The target was glucose-6-phosphate 1-epimerase from Claviceps.

Target sequence: MVGRPQEQSADEATSKLPEYPQVIIDDKFERVLAVHPTGSTVEVLLYGATIISWKYKGIERLWLSENAKLDGSRPVRGGLPLVFPMFGAATSDHPPTSKLPQHGIARIALWEYLGHSIIDDQFTLAARLEFGLYSDSLPDSIRALWPYEFKLSYSVQLEHDRITSTLIVKNEGDVAFDYQMLFHNYISCDIHTTEITGLERGKYTDKTDGDKVKTEENYYVKISGETDRKYRTPRGEDDAISVNDRENTRLIFYRYDLNDLAVWNPWKEKAESMDDFMPKDGYEKFLCVDVGAINGWKTLEAGAKARGKQTLWLL

Starting minibinder sequence: MSRRRLADFLFSLIYRIVARFGSLSEDAFKFLLALVDELYKKGKISENQYEQLRKFIFFSSREYRRER

Every structure described here, and every gain, loss or lack of effect, was computed rather than measured.

The first step changed binder arginine 4 to lysine. In helix 1, the arginine formed a salt bridge with target Glu195 and lay against target Tyr220. By the model, the variant was about as likely to bind as before, and the starting design remained the current lead. Lysine kept both contacts, suggesting that either long, positive side chain could serve here.

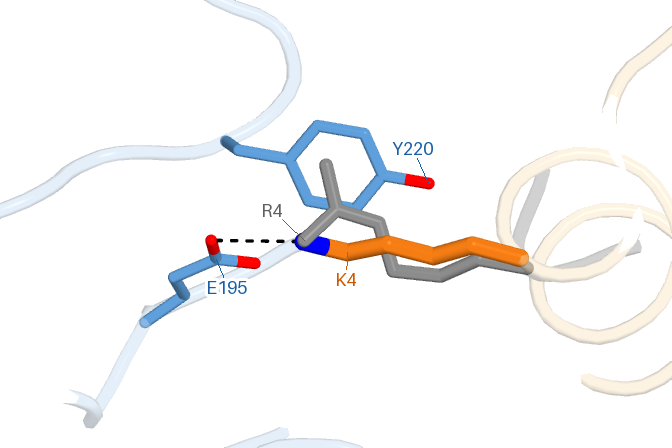
Binder arginine 4 (gray) to lysine (orange), with target Glu195 and Tyr220 in blue. These views use one predicted model apiece and draw its polar contacts as dashes; the discussion ignores those that don't recur across predictions.

Next came arginine 68 to leucine, at the binder's C-terminus, where the arginine paired with target Glu159 but also sat near the positive charge of target Arg162. The model judged this design more likely to bind, and it became the current lead. The pose shifted, with Leu68 settling against target Pro37, Thr38 and Leu125, while binder Val18 reached target Tyr254 and helix 3 gained hydrogen bonds to target Glu247. Relief of repulsion and the new contacts probably outweighed the lost salt bridge.

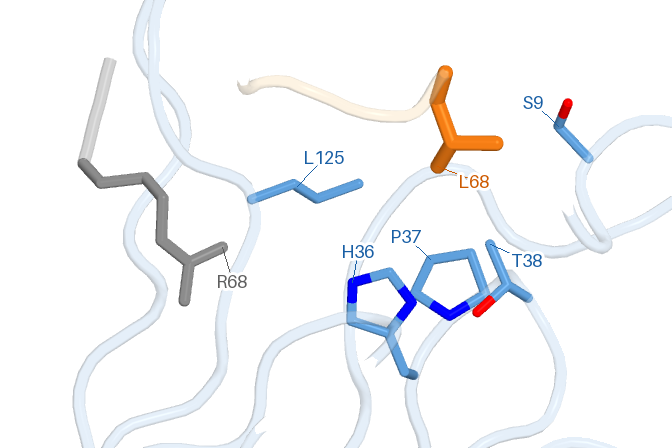
Arginine 68 to leucine near target Pro37, Thr38 and Leu125, with the old binder overlaid on the new pose.

In helix 4, the following step took arginine 66 to tyrosine. The arginine made a salt bridge to target Asp120, backbone-mediated hydrogen bonds with target Arg4 and Asp121, and contacts along target Asp121 to Phe123. Binding became less likely in the model, so the replacement was dropped. Tyrosine retained only the Phe123 contact; a neutral ring apparently could not stand in for that polar network.

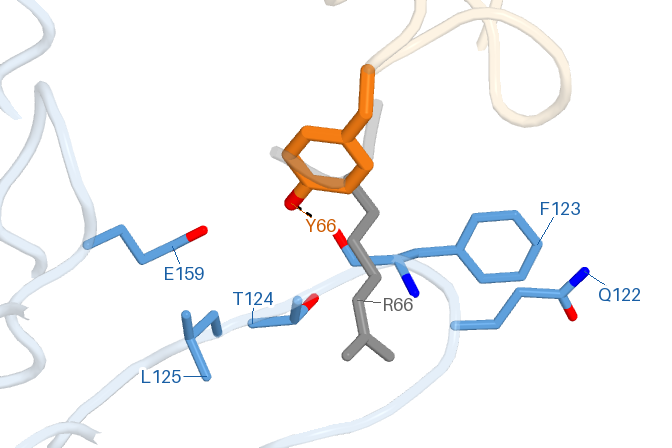
Arginine 66 to tyrosine near target Gln122, Phe123 and Thr124, with the old binder overlaid on the new pose.

Phenylalanine 59 to serine altered a helix 3 residue that rested on target Trp313. This variant came out more likely to bind, by the model, and was carried forward. Serine only grazed target Asp161, Arg162 and Trp313, so its own contacts did not explain the gain. Elsewhere, binder Tyr15 gained a backbone hydrogen bond with target Tyr254, which binder Ala19 now touched too, although binder Lys55 lost its salt bridge to target Asp161. Removing the bulky ring may have let the binder seat itself better.

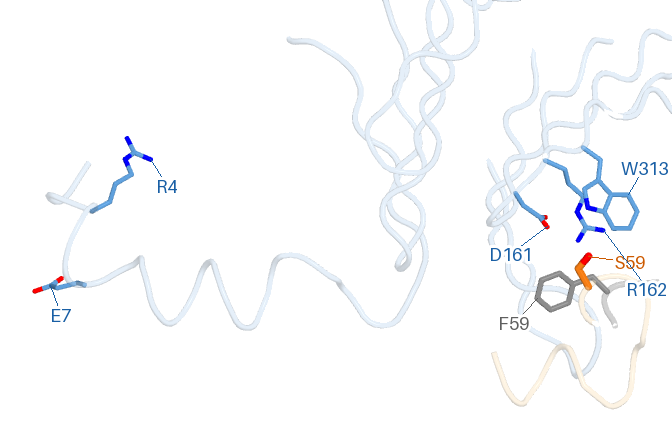
Phenylalanine 59 to serine, with target Asp161, Arg162 and Trp313.

Back in helix 1, phenylalanine 11 was changed to glutamate. The ring had lain against target Arg250 and Leu315. The model rated the result less likely to bind than the current lead, and Phe11 stayed. Glutamate formed a salt bridge with Arg250 and touched target Ile252, but it left Leu315, and binder Ser46 and Gln49 lost hold of target Glu247. The ion pair probably did not repay the cost of putting a charge in partly nonpolar surroundings.

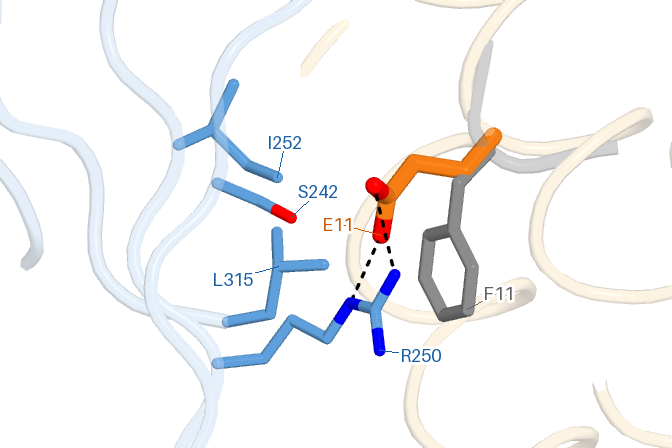
Phenylalanine 11 to glutamate, with target Arg250, Ile252 and Leu315.

The next step combined phenylalanine 11 to methionine with tyrosine 15 to proline. While Phe11 covered target Arg250 and Leu315, Tyr15 nestled among target Asp239, Ala240, Ile252 and Tyr254, making backbone-mediated hydrogen bonds with Glu237 and Tyr254. The pair was predicted to be far less likely to bind and was discarded. The binder adopted a different pose, with Met11 on target Trp313 and Pro15 against target Ile252, Trp313 and Leu315. Proline lacks an amide hydrogen and plausibly disturbed helix 1, but the two effects could not be separated.

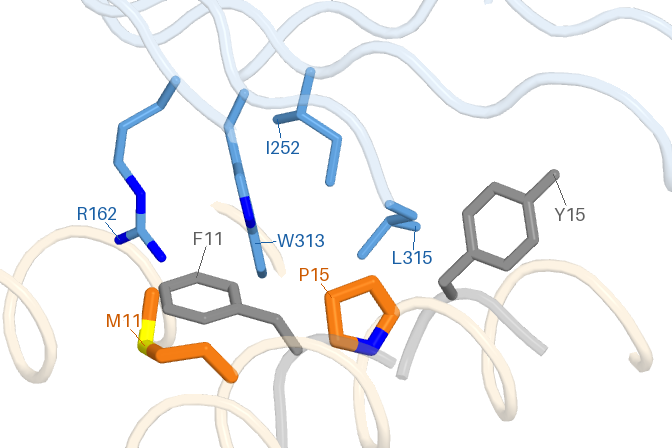
Phenylalanine 11 to methionine and tyrosine 15 to proline near target Ile252, Trp313 and Leu315, with the old binder overlaid on the new pose.

Lysine 55 to phenylalanine followed, in helix 3, where the lysine touched target Leu315 and lay near the like charge of target Lys57. The modelled likelihood of binding hardly moved, and the current lead stood. Phenylalanine contacted target Asp161 and Leu315 and removed the repulsion, which therefore seemed to have cost little.

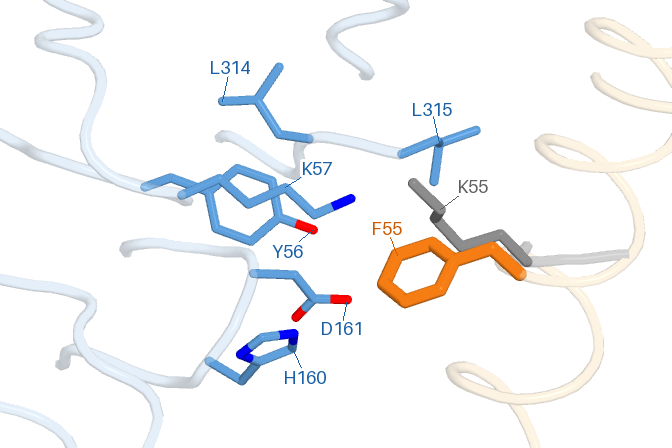
Lysine 55 to phenylalanine, with target Lys57, Asp161 and Leu315.

Tyrosine 15 was then changed to valine, at the site where the aromatic side chain lay among target Asp239, Ala240, Ile252 and Tyr254 and bonded to the Glu237 backbone. By the model, this left the design far less likely to bind, and it was not kept. Valine still touched Ala240, Ile252 and Tyr254 but lost Asp239 and the hydrogen bonds. It was probably too short to fill the site, and its branched shape also suits helices poorly.

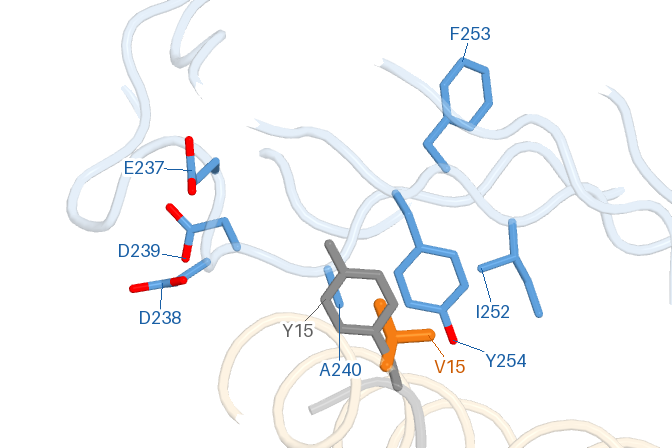
Tyrosine 15 to valine, with target Glu237, Asp239, Ala240, Ile252 and Tyr254.

In the loop before helix 4, arginine 62, which leaned on target Phe123, went to methionine. The model found binding neither more nor less likely, so arginine was retained. Methionine met the same ring, suggesting that this contact relied on the side chain's hydrocarbon portion more than its charge.

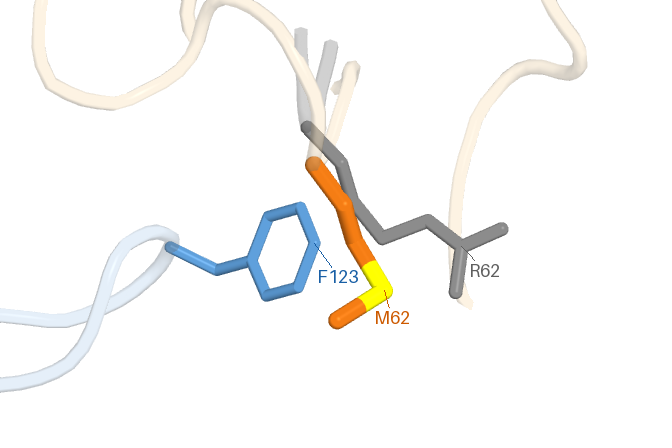
Arginine 62 to methionine, with target Phe123.

Another step changed lysine 55 to arginine, again at the position touching target Leu315 and close to target Lys57. This design was about as likely to bind as the current lead, by the model, and was set aside. Arginine hydrogen-bonded to the Leu315 backbone but remained near Lys57. Taken with the phenylalanine result, this pointed to a tolerant position.

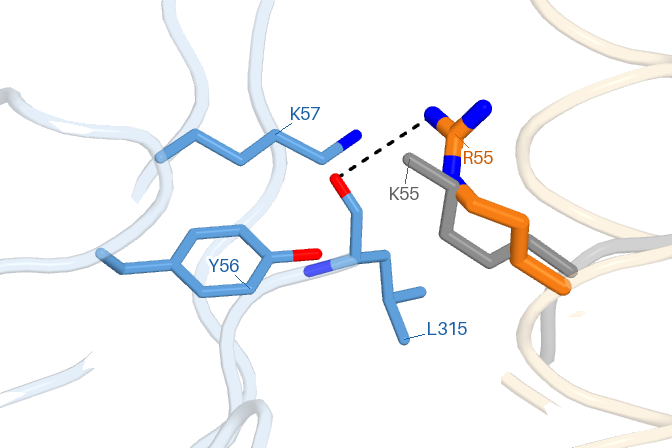
Lysine 55 to arginine, with target Tyr56, Lys57 and Leu315.

Then came tyrosine 15 to arginine, replacing the side chain that spanned from target Ile252 and Tyr254 to Asp239 and the Glu237 backbone. Predicted binding became far less likely, and tyrosine stayed. Arginine preserved most of the contacts, including the hydrogen bonds, and added one to the backbone of target Phe253, though it lost Asp239. The contacts alone hardly explained so large a drop. The site probably preferred a rigid, neutral ring to a flexible, charged chain.

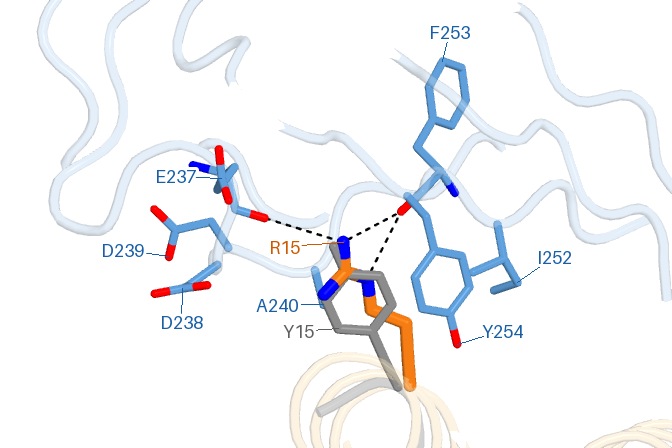
Tyrosine 15 to arginine, with target Glu237, Asp239, Ile252, Phe253 and Tyr254.

Aspartate 27 to alanine and lysine 42 to serine were made together in helix 2, where neither residue had a steady contact with the target. The model saw essentially no change in the likelihood of binding, and neither replacement was adopted. The new residues also stayed clear of the target, presumably the reason they mattered so little.

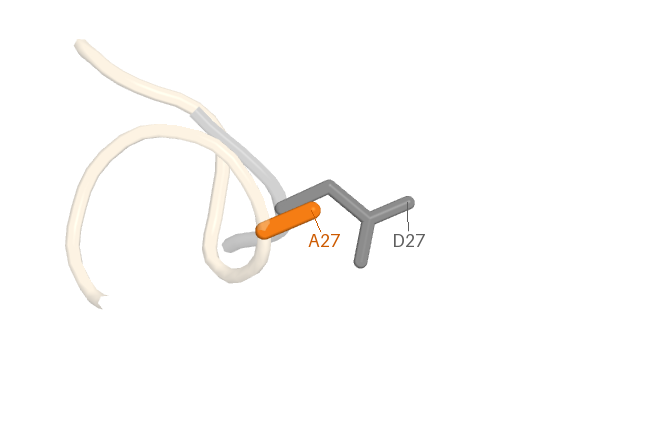
Aspartate 27 to alanine, with no target residue near enough to be drawn.

Arginine 5 to lysine was paired with arginine 62 to leucine. Arg5, in helix 1, lay across target Tyr219 and Tyr220, and Arg62 against target Phe123. Binding was about equally likely by the model, leaving the current lead in place. Lys5 only brushed Tyr220, Leu62 kept the Phe123 contact, and binder Lys55 regained its salt bridge to target Asp161. Small losses and gains may have cancelled.

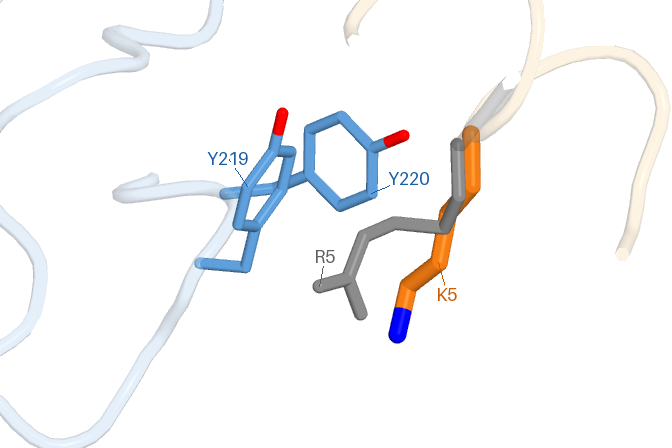
Arginine 5 to lysine, with target Tyr219 and Tyr220.

Aspartate 8 to glutamate came together with glutamine 52 to leucine. In helix 1, Asp8 touched target Tyr219, hydrogen-bonded to Tyr220 and paired with Arg250; in helix 3, Gln52 bonded to the backbone of target Glu247. The model found the combination more likely to bind, and it became the current lead. Glu8 kept the salt bridge and lay against both tyrosines, while Leu52 traded the hydrogen bond for contact with target Asn248, Thr249 and Leu315. Binder Val18 also reached target Trp313. Broader nonpolar contact was a plausible cause, though neither replacement was tested alone.

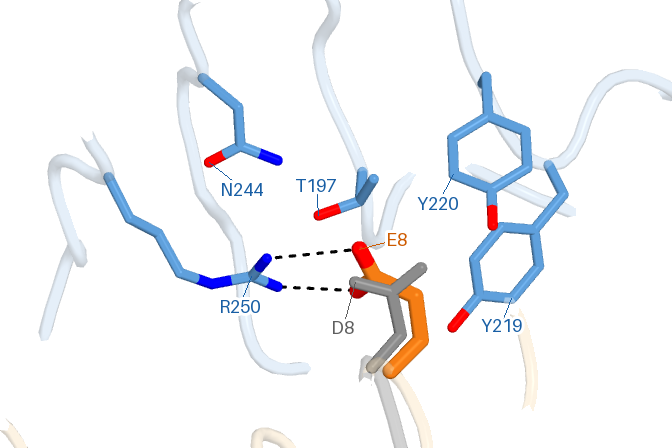
Aspartate 8 to glutamate, with target Tyr219, Tyr220 and Arg250.

That design was the best overall, carrying aspartate 8 to glutamate, glutamine 52 to leucine, phenylalanine 59 to serine and arginine 68 to leucine. By the model, it was far more likely to bind than the start, and its interface was predicted with confidence.

Final sequence: MSRRRLAEFLFSLIYRIVARFGSLSEDAFKFLLALVDELYKKGKISENQYELLRKFIFSSSREYRREL

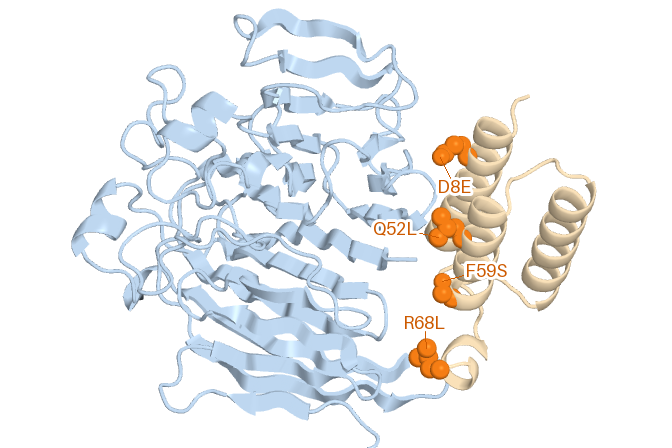
The whole final complex, with the target pale blue, the binder pale orange and side chains that differ from the start as orange spheres.

Above all, the predictions favored tyrosine at binder position 15, lying against target Ile252 and Tyr254 and bonding to the Glu237 backbone. Beside it, the best design used nonpolar Phe11, Val18, Leu52 and Phe56 to cover the target patch of Ile252, Tyr254, Trp313 and Leu315. An acid at binder position 8 met target Arg250, a base at position 4 met target Glu195, and polar Ser46 and Gln49 held target Glu247.

Toward the binder's C-terminus, the model preferred small serine to phenylalanine at 59 and leucine to arginine at 68; in the final complex, Ser59 hydrogen-bonded to target Trp313 and Leu68 had moved to target His160. It also favored a helix 4 arginine near target Asp120, a role played earlier by Arg66 and in the end by Arg65. Binder positions 5, 27, 42, 55 and 62 tolerated what was tried. The choices to avoid, on these predictions, were glutamate at 11, tyrosine at 66 and especially the loss of Tyr15, even to a residue that reproduced its hydrogen bonds.